# Reviewing a minibinder for cytochrome b562

The binder covers a largely helical surface of cytochrome b562 from Verrucomicrobiales, where methionines and leucines lie among charged side chains and adjoining loops. It is a 69-residue minibinder that meets this surface with two helices. All structures and binding outcomes here come from computation, and none from measurement.

Target sequence: MARIMTKSKFSRTFKVLALGSFALVSSLQAEEEDTKMSIEMQTVSKQLKSLRKIAKDDFAAAAEAVHKAHVALLSAMQYTASMVEEMPAGDEKAKALADSRRLLGLSYAALCELEIAYLEKDPAKIEAAMTKVKGTKKEGHKKYTDD

Starting binder: ESKSQQIARLIRQLLATFFAFMDVAFEGAGGENDEDLSEAEKDARDDAILQRLYRRIDSIVRQLQALGQ

A model of the two together, with the target as the first chain:
């Protein structure tokens, strides 16, 4: 028995699976286009994931991955600030923006320290900087988690 | 809830999502069943979580943009 709905389903599935058409690829680009923020964070995650797979003594590759990660993080921080600055003023907004910059700034600084440690080829400094990166993530989680 | 409070809430949600994202990227999601998973399975799980998190980032950014209209 032919699946007549299959043809219609395929066209609809094309649209639905993309939360849009297929022009899906075009609709995905238009309807579900990644924001600049998420594009930068995808770069951060790609580089940090690659760091887990880089040989421990390949200091140059590790430094480059960390460098690309913190460059993308800084771009994401700037994007958020620029977008929010144009919005209506208010004390609650100002406090949240300043605190988000503080916490992201701690992560940024820790990643820069990690890059420096790799460039210096110093395993003790690398471990200390990694511990600091992990600590800044935990502070952000504790303060703003929805748990 | 004032517009300033709404914007602040979304900024805090974005920040929380960002740190969840970095945690999974830097250390992996982990879990009680990690020792039962292959490296490929752990990688796929982490990628699926990261994908959901950056879709959440996009959703929050769009909500902020809508408040700025």
């Amino acid at each position: 028995m032919a699946r007549i709905m299959t043809k219609s389903k395929f066209s609809r599935t094309f649209k639905v699976l993309a939360l849009g058409s297929f022009a899906l690829v075009s609709s995905l680009q238009a309807e579900e286009e990644d924001t600049k923020m998420s594009i930068e964070m995808q770069t951060v995650s790609k580089q940090l994931k690659s760091l887990r797979k880089i040989a421990k003594d390949d200091f140059a590759a590790a430094a480059e991955a960390v460098h690309k990660a913190h460059v993308a993080l800084l771009s994401a921080m700037q994007y958020t600030a620029s977008m929010v600055e144009e919005m209506p003023a208010g004390d609650e907004k100002a406090k949240a923006l300043a605190d988000s910059r503080r916490l992201l700034g701690l992560s940024y600084a820790a990643l820069c320290e990690l890059e420096i440690a790799y460039l210096e080829k110093d395993p003790a400094k690398i471990e200390a900087a990694m511990t600091k990166v992990k600590g800044t993530k935990k502070e952000g989680h504790k303060k703003y988690t929805d748990d | 809830e004032s517009k300033s409070q709404q914007i602040a809430r979304l900024i805090r949600q974005l920040l929380a999502t960002f740190f969840a994202f970095m945690d999974v990227a830097f250390e992996g999601a982990g879990g009680e069943n990690d020792e039962d998973l292959s490296e490929a399975e752990k990688d796929a799980r982490d990628d699926a979580i990261l994908q959901r998190l950056y879709r959440r980032i996009d959703s929050i950014v769009r909500q902020l943009q809508a408040l700025g209209q």

Each round swaps one or two binder residues in the working design, meaning the best variant so far.

## Round 1: A8->Q and L64->Y

A8 in helix 1 touches target E92, and L64 in helix 2 rests on target M83. Together, A8->Q and L64->Y are predicted to disfavor binding, and both are dropped. Q8 hydrogen-bonds to target E92 and Y64 to the target's M83 backbone, but the binder shifts and its N-terminus loses loop contacts. That loss may explain the result, though neither swap can be singled out.

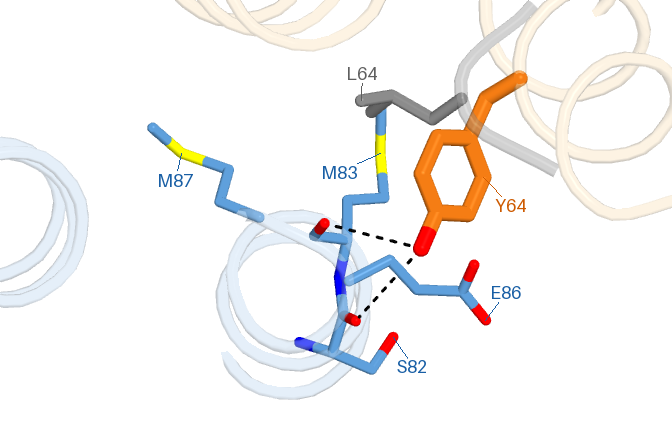
L64->Y near target M83 and M87, with the old side chain gray, the new one orange and target residues blue. The close-ups each come from a single predicted structure, whose polar contacts are dashed; the discussion ignores those that don't recur across predictions.

## Round 2: V61->L

V61 in helix 2 sits against target T35, M37 and M83. With V61->L, predicted affinity is maintained. Leucine meets the same partners, so its extra carbon seems to add little. Valine stays.

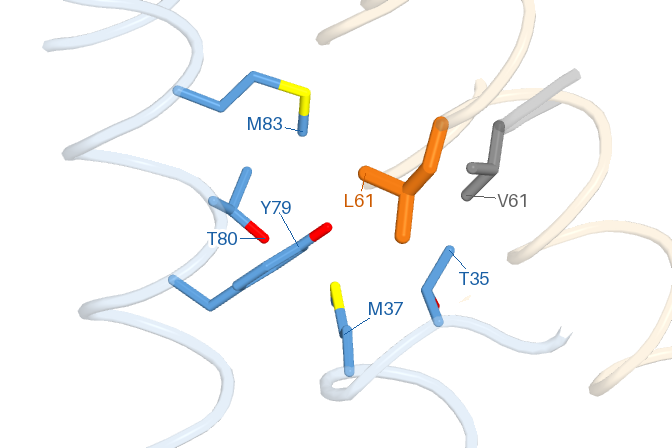
V61->L beside target T35, M37 and M83.

## Round 3: Q65->Y

Q65, late in helix 2, hydrogen-bonds to target Y79. In silico, Q65->Y should not alter affinity. Tyrosine gives up that bond and only grazes target M83, suggesting that the bond contributes little. Glutamine stays.

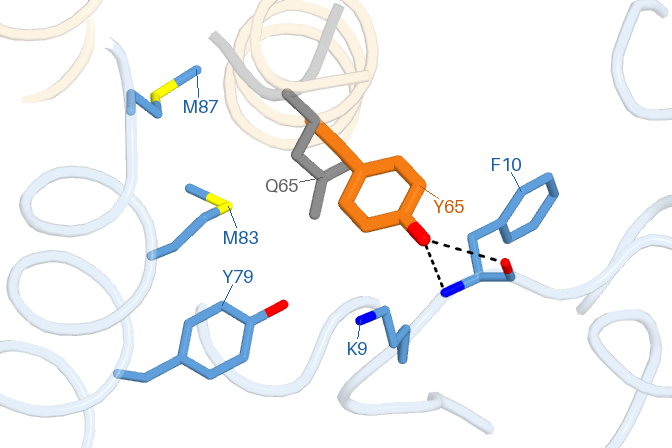
Q65->Y near target Y79 and M83.

## Round 4: R12->W

R12 in helix 1 lies against target Y144. R12->W probably makes no difference to modelled binding. Tryptophan contacts target A96 and D99 instead, apparently an even trade, and is not adopted.

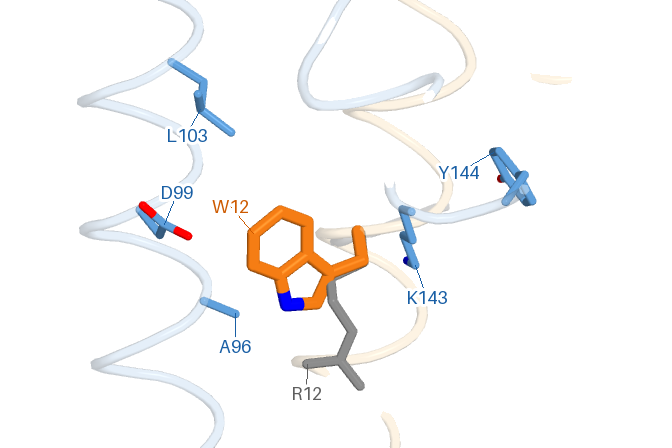
R12->W among target A96, D99 and Y144.

## Round 5: F21->Y

F21 in helix 1 covers target M41, Q42 and S45. For predicted binding, F21->Y is neither a gain nor a loss. Tyrosine hydrogen-bonds to target S45 and the M41 backbone, perhaps only repaying the cost of taking its hydroxyl out of water. The swap is set aside.

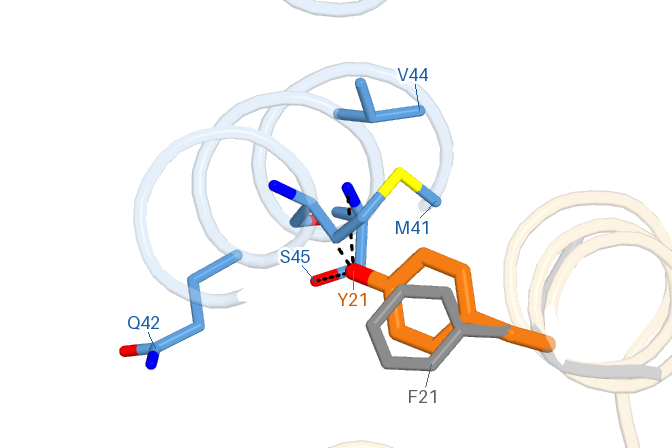
F21->Y beside target M41, Q42 and S45.

## Round 6: E27->D

E27 in helix 1 touches target K134 and forms a salt bridge with K137. Compared with the working design, E27->D is predicted to preserve affinity. The shorter acid pairs with target K134 instead, so one bridge plausibly replaces another. Glutamate remains.

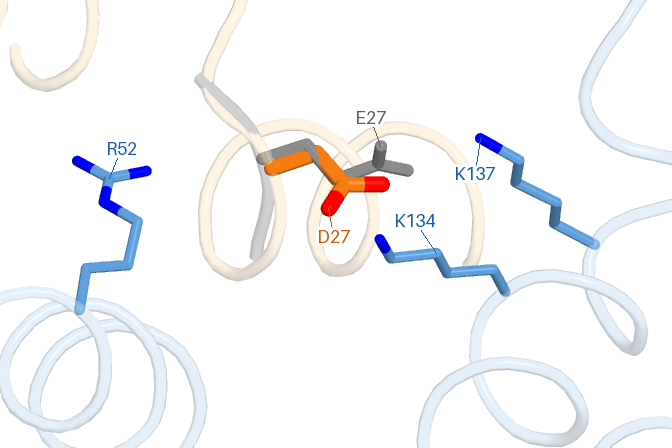
E27->D near target K134 and K137.

## Round 7: I7->E and R62->H

I7 in helix 1 contacts target M87 and K93, while R62 in helix 2 hydrogen-bonds to the target's E33 backbone. I7->E with R62->H disfavors computed binding, and neither is kept. E7 gains a salt bridge to target K93 but leaves M87, and H62 trades the backbone bond for contact with target T35. Either lost interaction could be responsible.

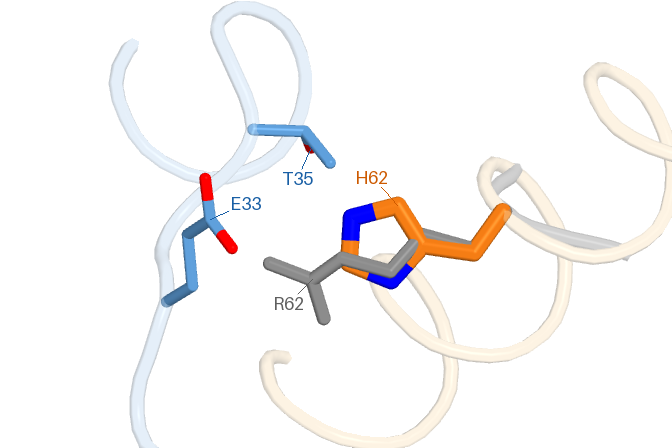
R62->H near target E33 and T35, with the old binder overlaid on the new pose.

## Round 8: F18->M

F18, midway along helix 1, nestles among target M41, L73 and L104. With F18->M, predicted affinity improves, and the swap enters the working design. Methionine touches target M37, M41 and L104, while binder M22 now reaches target V44 and L48. A flexible chain may suit this hydrophobic patch better than a rigid ring, letting its neighbor settle too.

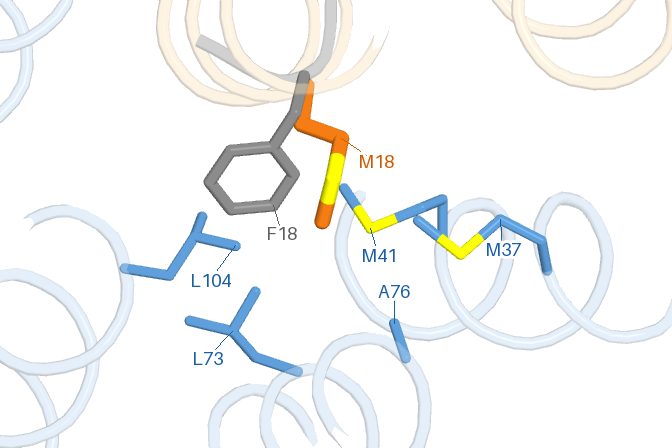
F18->M among target M37, M41, L73 and L104.

## Round 9: D58->N

D58 in helix 2 hydrogen-bonds to target T35 and S38, close to the like-charged target D34. Computationally, D58->N should leave affinity unchanged. Asparagine keeps the bonds and removes the charge, which suggests that the repulsion costs little. Aspartate stays.

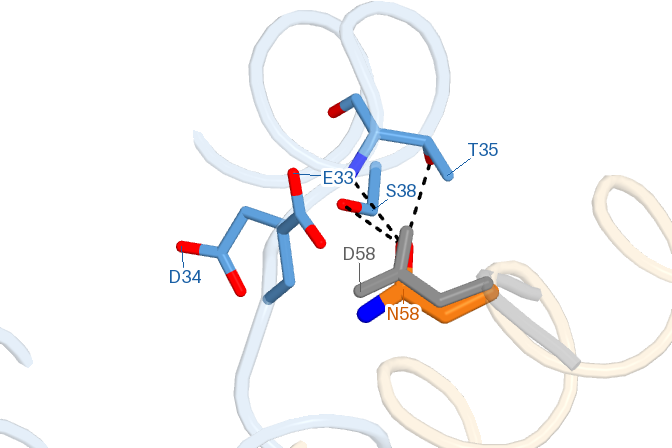
D58->N beside target D34, T35 and S38.

## Round 10: L15->Y and L50->Y

L15 in helix 1 contacts target S100, L103 and L104, and L50 in helix 2 touches target S45. L15->Y with L50->Y is expected to impair binding severely, and both are dropped. Y50 still meets target S45, whereas Y15 leaves target L103 and reaches T80 and R101. Binder S4 loses its hold on target G90, E92 and K93. Added bulk may pry helix 1 away, but the two swaps are not separated.

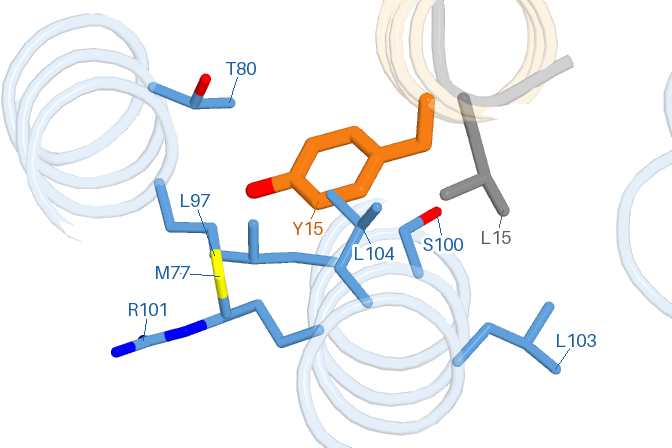
L15->Y among target T80, S100, R101 and L104.

## Round 11: S4->D and L15->T

S4, early in helix 1, touches target G90 and hydrogen-bonds to the target backbone at E92 and K93. L15 rests on target S100, L103 and L104. In predicted binding, S4->D with L15->T is an improvement over the working design, and both carry forward.

D4 adds a backbone bond to target D91, and T15 hydrogen-bonds to target S100 while still touching L104. Aspartate is well suited to the exposed amides at the start of a target helix, and threonine offers both a hydroxyl and a methyl group. Either or both may supply the gain.

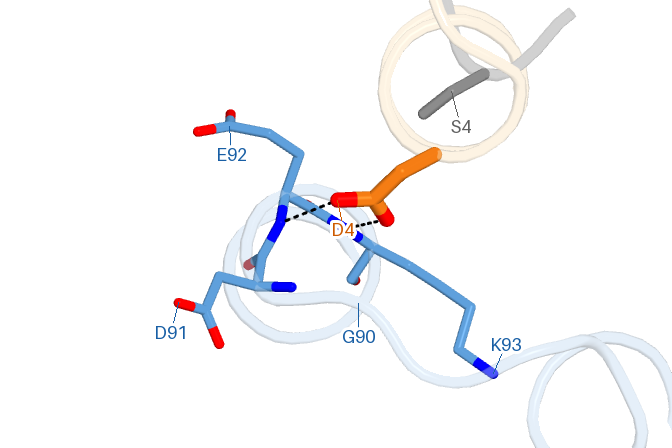
S4->D beside target G90, D91, E92 and K93.

## Round 12: F21->I

The ring of binder F21 spans target M41, Q42 and S45. F21->I is predicted to enhance affinity and joins the working design. Isoleucine touches only target M41, but binder L14, V24 and F26 gain contacts with target T80, R52 and L51, respectively. Removing the ring, which tyrosine retains, may let helix 1 seat better.

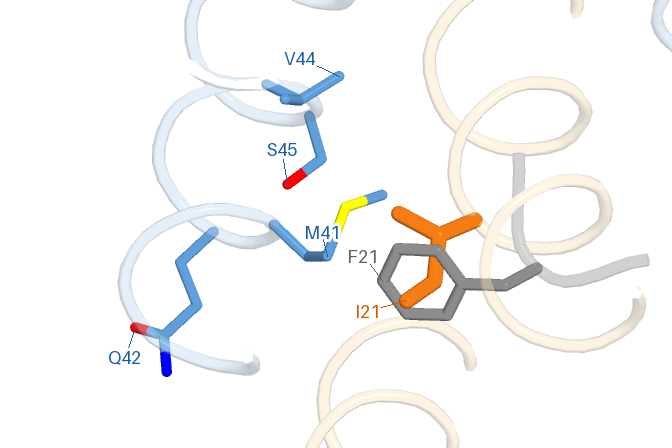
F21->I near target M41, Q42 and S45.

## Round 13: E27->Q

Binder E27 lies against target K134 and pairs with K137. E27->Q has a neutral influence on modelled binding and is not kept. Glutamine still touches target K134, but the bridges from binder positions 23 and 27 to target K137 disappear, implying that they carry little weight.

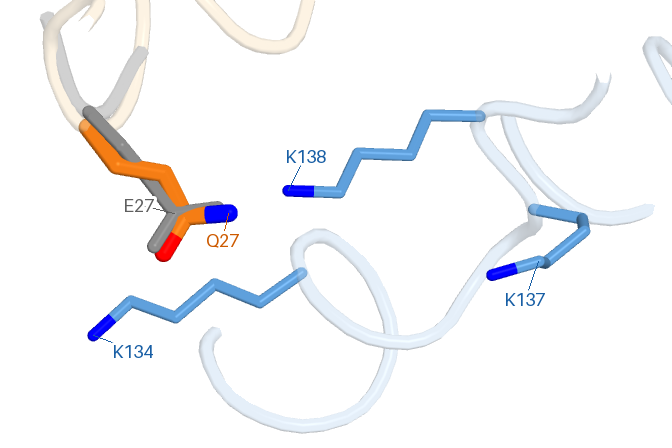
E27->Q near target K134 and K137.

## Round 14: A8->Y

Binder A8 touches only target E92. After A8->Y, predicted affinity holds steady, so alanine remains. Tyrosine also reaches target A96. The position seems to have room for a ring without rewarding one.

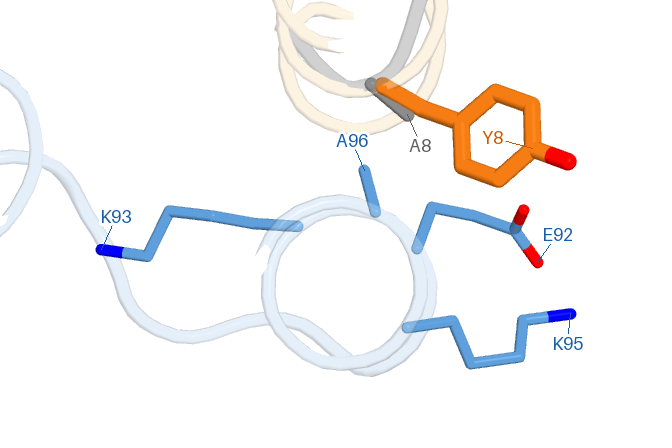
A8->Y beside target E92 and A96.

## Round 15: I57->L

I57 in helix 2 rests on target M37 and S38. In silico, I57->L should not change affinity. Leucine adds contact with target M41, yet the two similarly hydrophobic isomers appear interchangeable. Isoleucine stays.

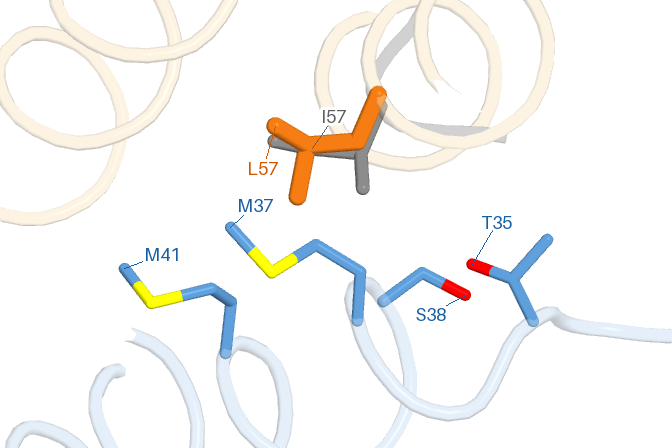
I57->L near target M37, S38 and M41.

## Round 16: A25->S

A25 in helix 1 touches target S45, and its backbone hydrogen-bonds to target R52. A25->S probably leaves computed binding as it is. Serine bonds to target S45 instead and meets L48, while binder F26 loses some packing. These changes may cancel, and alanine stays.

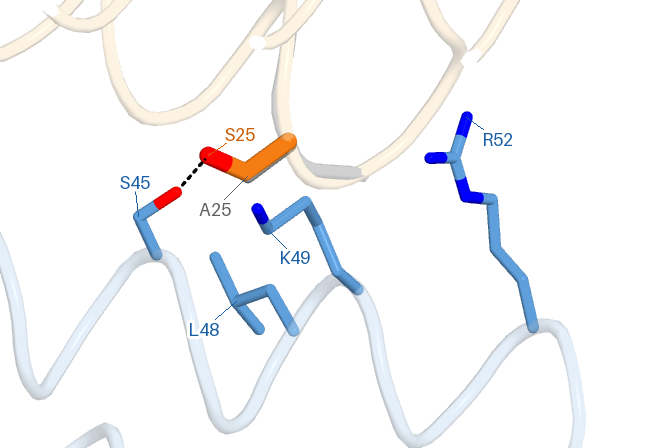
A25->S among target S45, L48 and R52.

## Round 17: A16->L

A16 in helix 1 sits against target Y144. For predicted binding, A16->L is neither a step forward nor back, and is set aside. Leucine also touches target H141, but perhaps buries too little extra surface to matter.

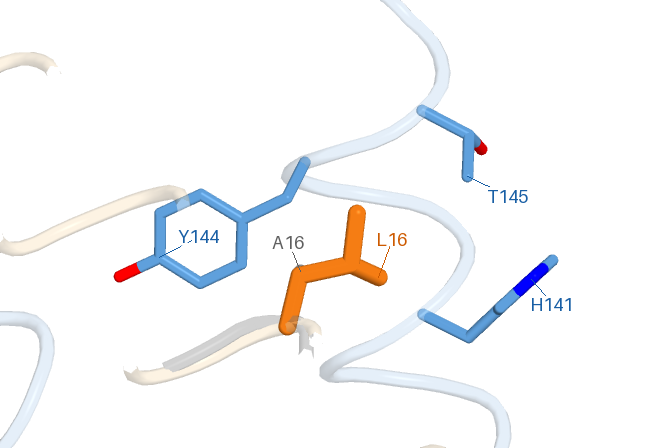
A16->L beside target H141 and Y144.

## Round 18: T15->S

Binder T15 hydrogen-bonds to target S100 and also contacts L104 and Y144. T15->S is predicted to preserve affinity. Serine keeps the bond but loses target L104, suggesting that a small hydroxyl-bearing residue suffices without the methyl. Threonine remains.

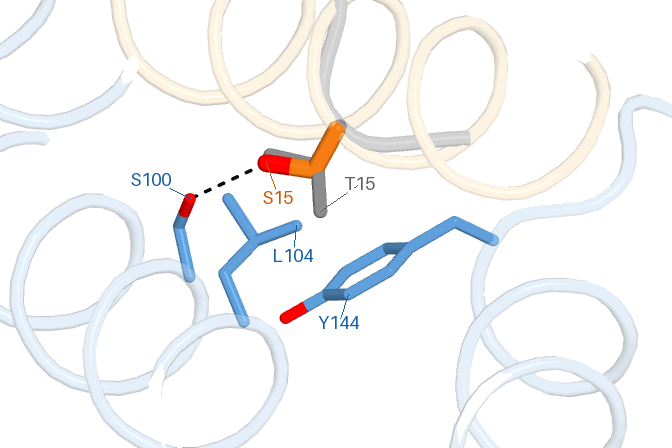
T15->S near target S100, L104 and Y144.

## Round 19: A16->F and F26->W

Binder A16 touches target Y144, while F26 fills a pocket formed by target L48, L51, L114, M130, V133, K134 and K137. Together, A16->F and F26->W have a neutral predicted influence on binding, and neither is kept. F16 adds target H141 and T145, and W26 retains all the pocket contacts except target K134. Both sites seem to tolerate bulk, though opposing effects could be hidden.

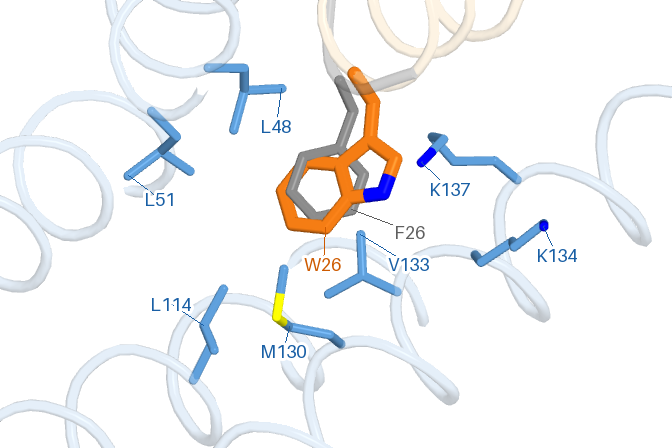
F26->W among target L48, L51, L114, M130 and V133.

## The best design

The working design from round 12 ranks highest, carrying S4->D, L15->T, F18->M and F21->I. Its predicted binding is far better than the starting binder's, and its interface is modelled with confidence.

Final binder: ESKDQQIARLIRQLTATMFAIMDVAFEGAGGENDEDLSEAEKDARDDAILQRLYRRIDSIVRQLQALGQ

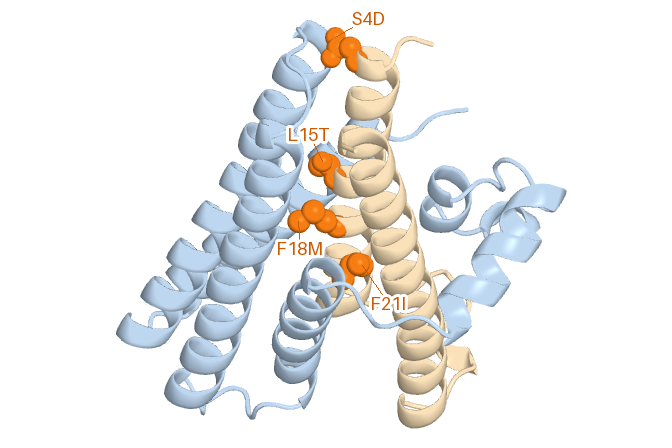
The final complex, with the target pale blue, the binder pale orange and side chains that differ from the start as orange spheres.

## What this target wants

The predictions favor a hydrophobic face on helix 1 with modestly sized side chains at its center: flexible methionine at binder position 18 and isoleucine at 21, both against target M41. They also favor, as a pair, aspartate at binder position 4 for the target's D91 to K93 backbone and a small hydroxyl-bearing residue at 15 for target S100.

Binder I11, F19, M22 and F26 supply much of the remaining modelled packing, though none is tested alone. On helix 2, aliphatic residues at 57 and 61 cover target M37, and either aspartate or asparagine at 58 bonds to target T35 and S38.

Extra bulk at binder positions 8, 12 and 16 brings no predicted gain, and the charge at 27 appears optional. The changes to avoid are known only as pairs: Q8 with Y64, E7 with H62 and, above all, tyrosines at binder positions 15 and 50. Each pair costs contacts near the binder's N-terminus, so the predictions appear to favor keeping that end of helix 1 seated.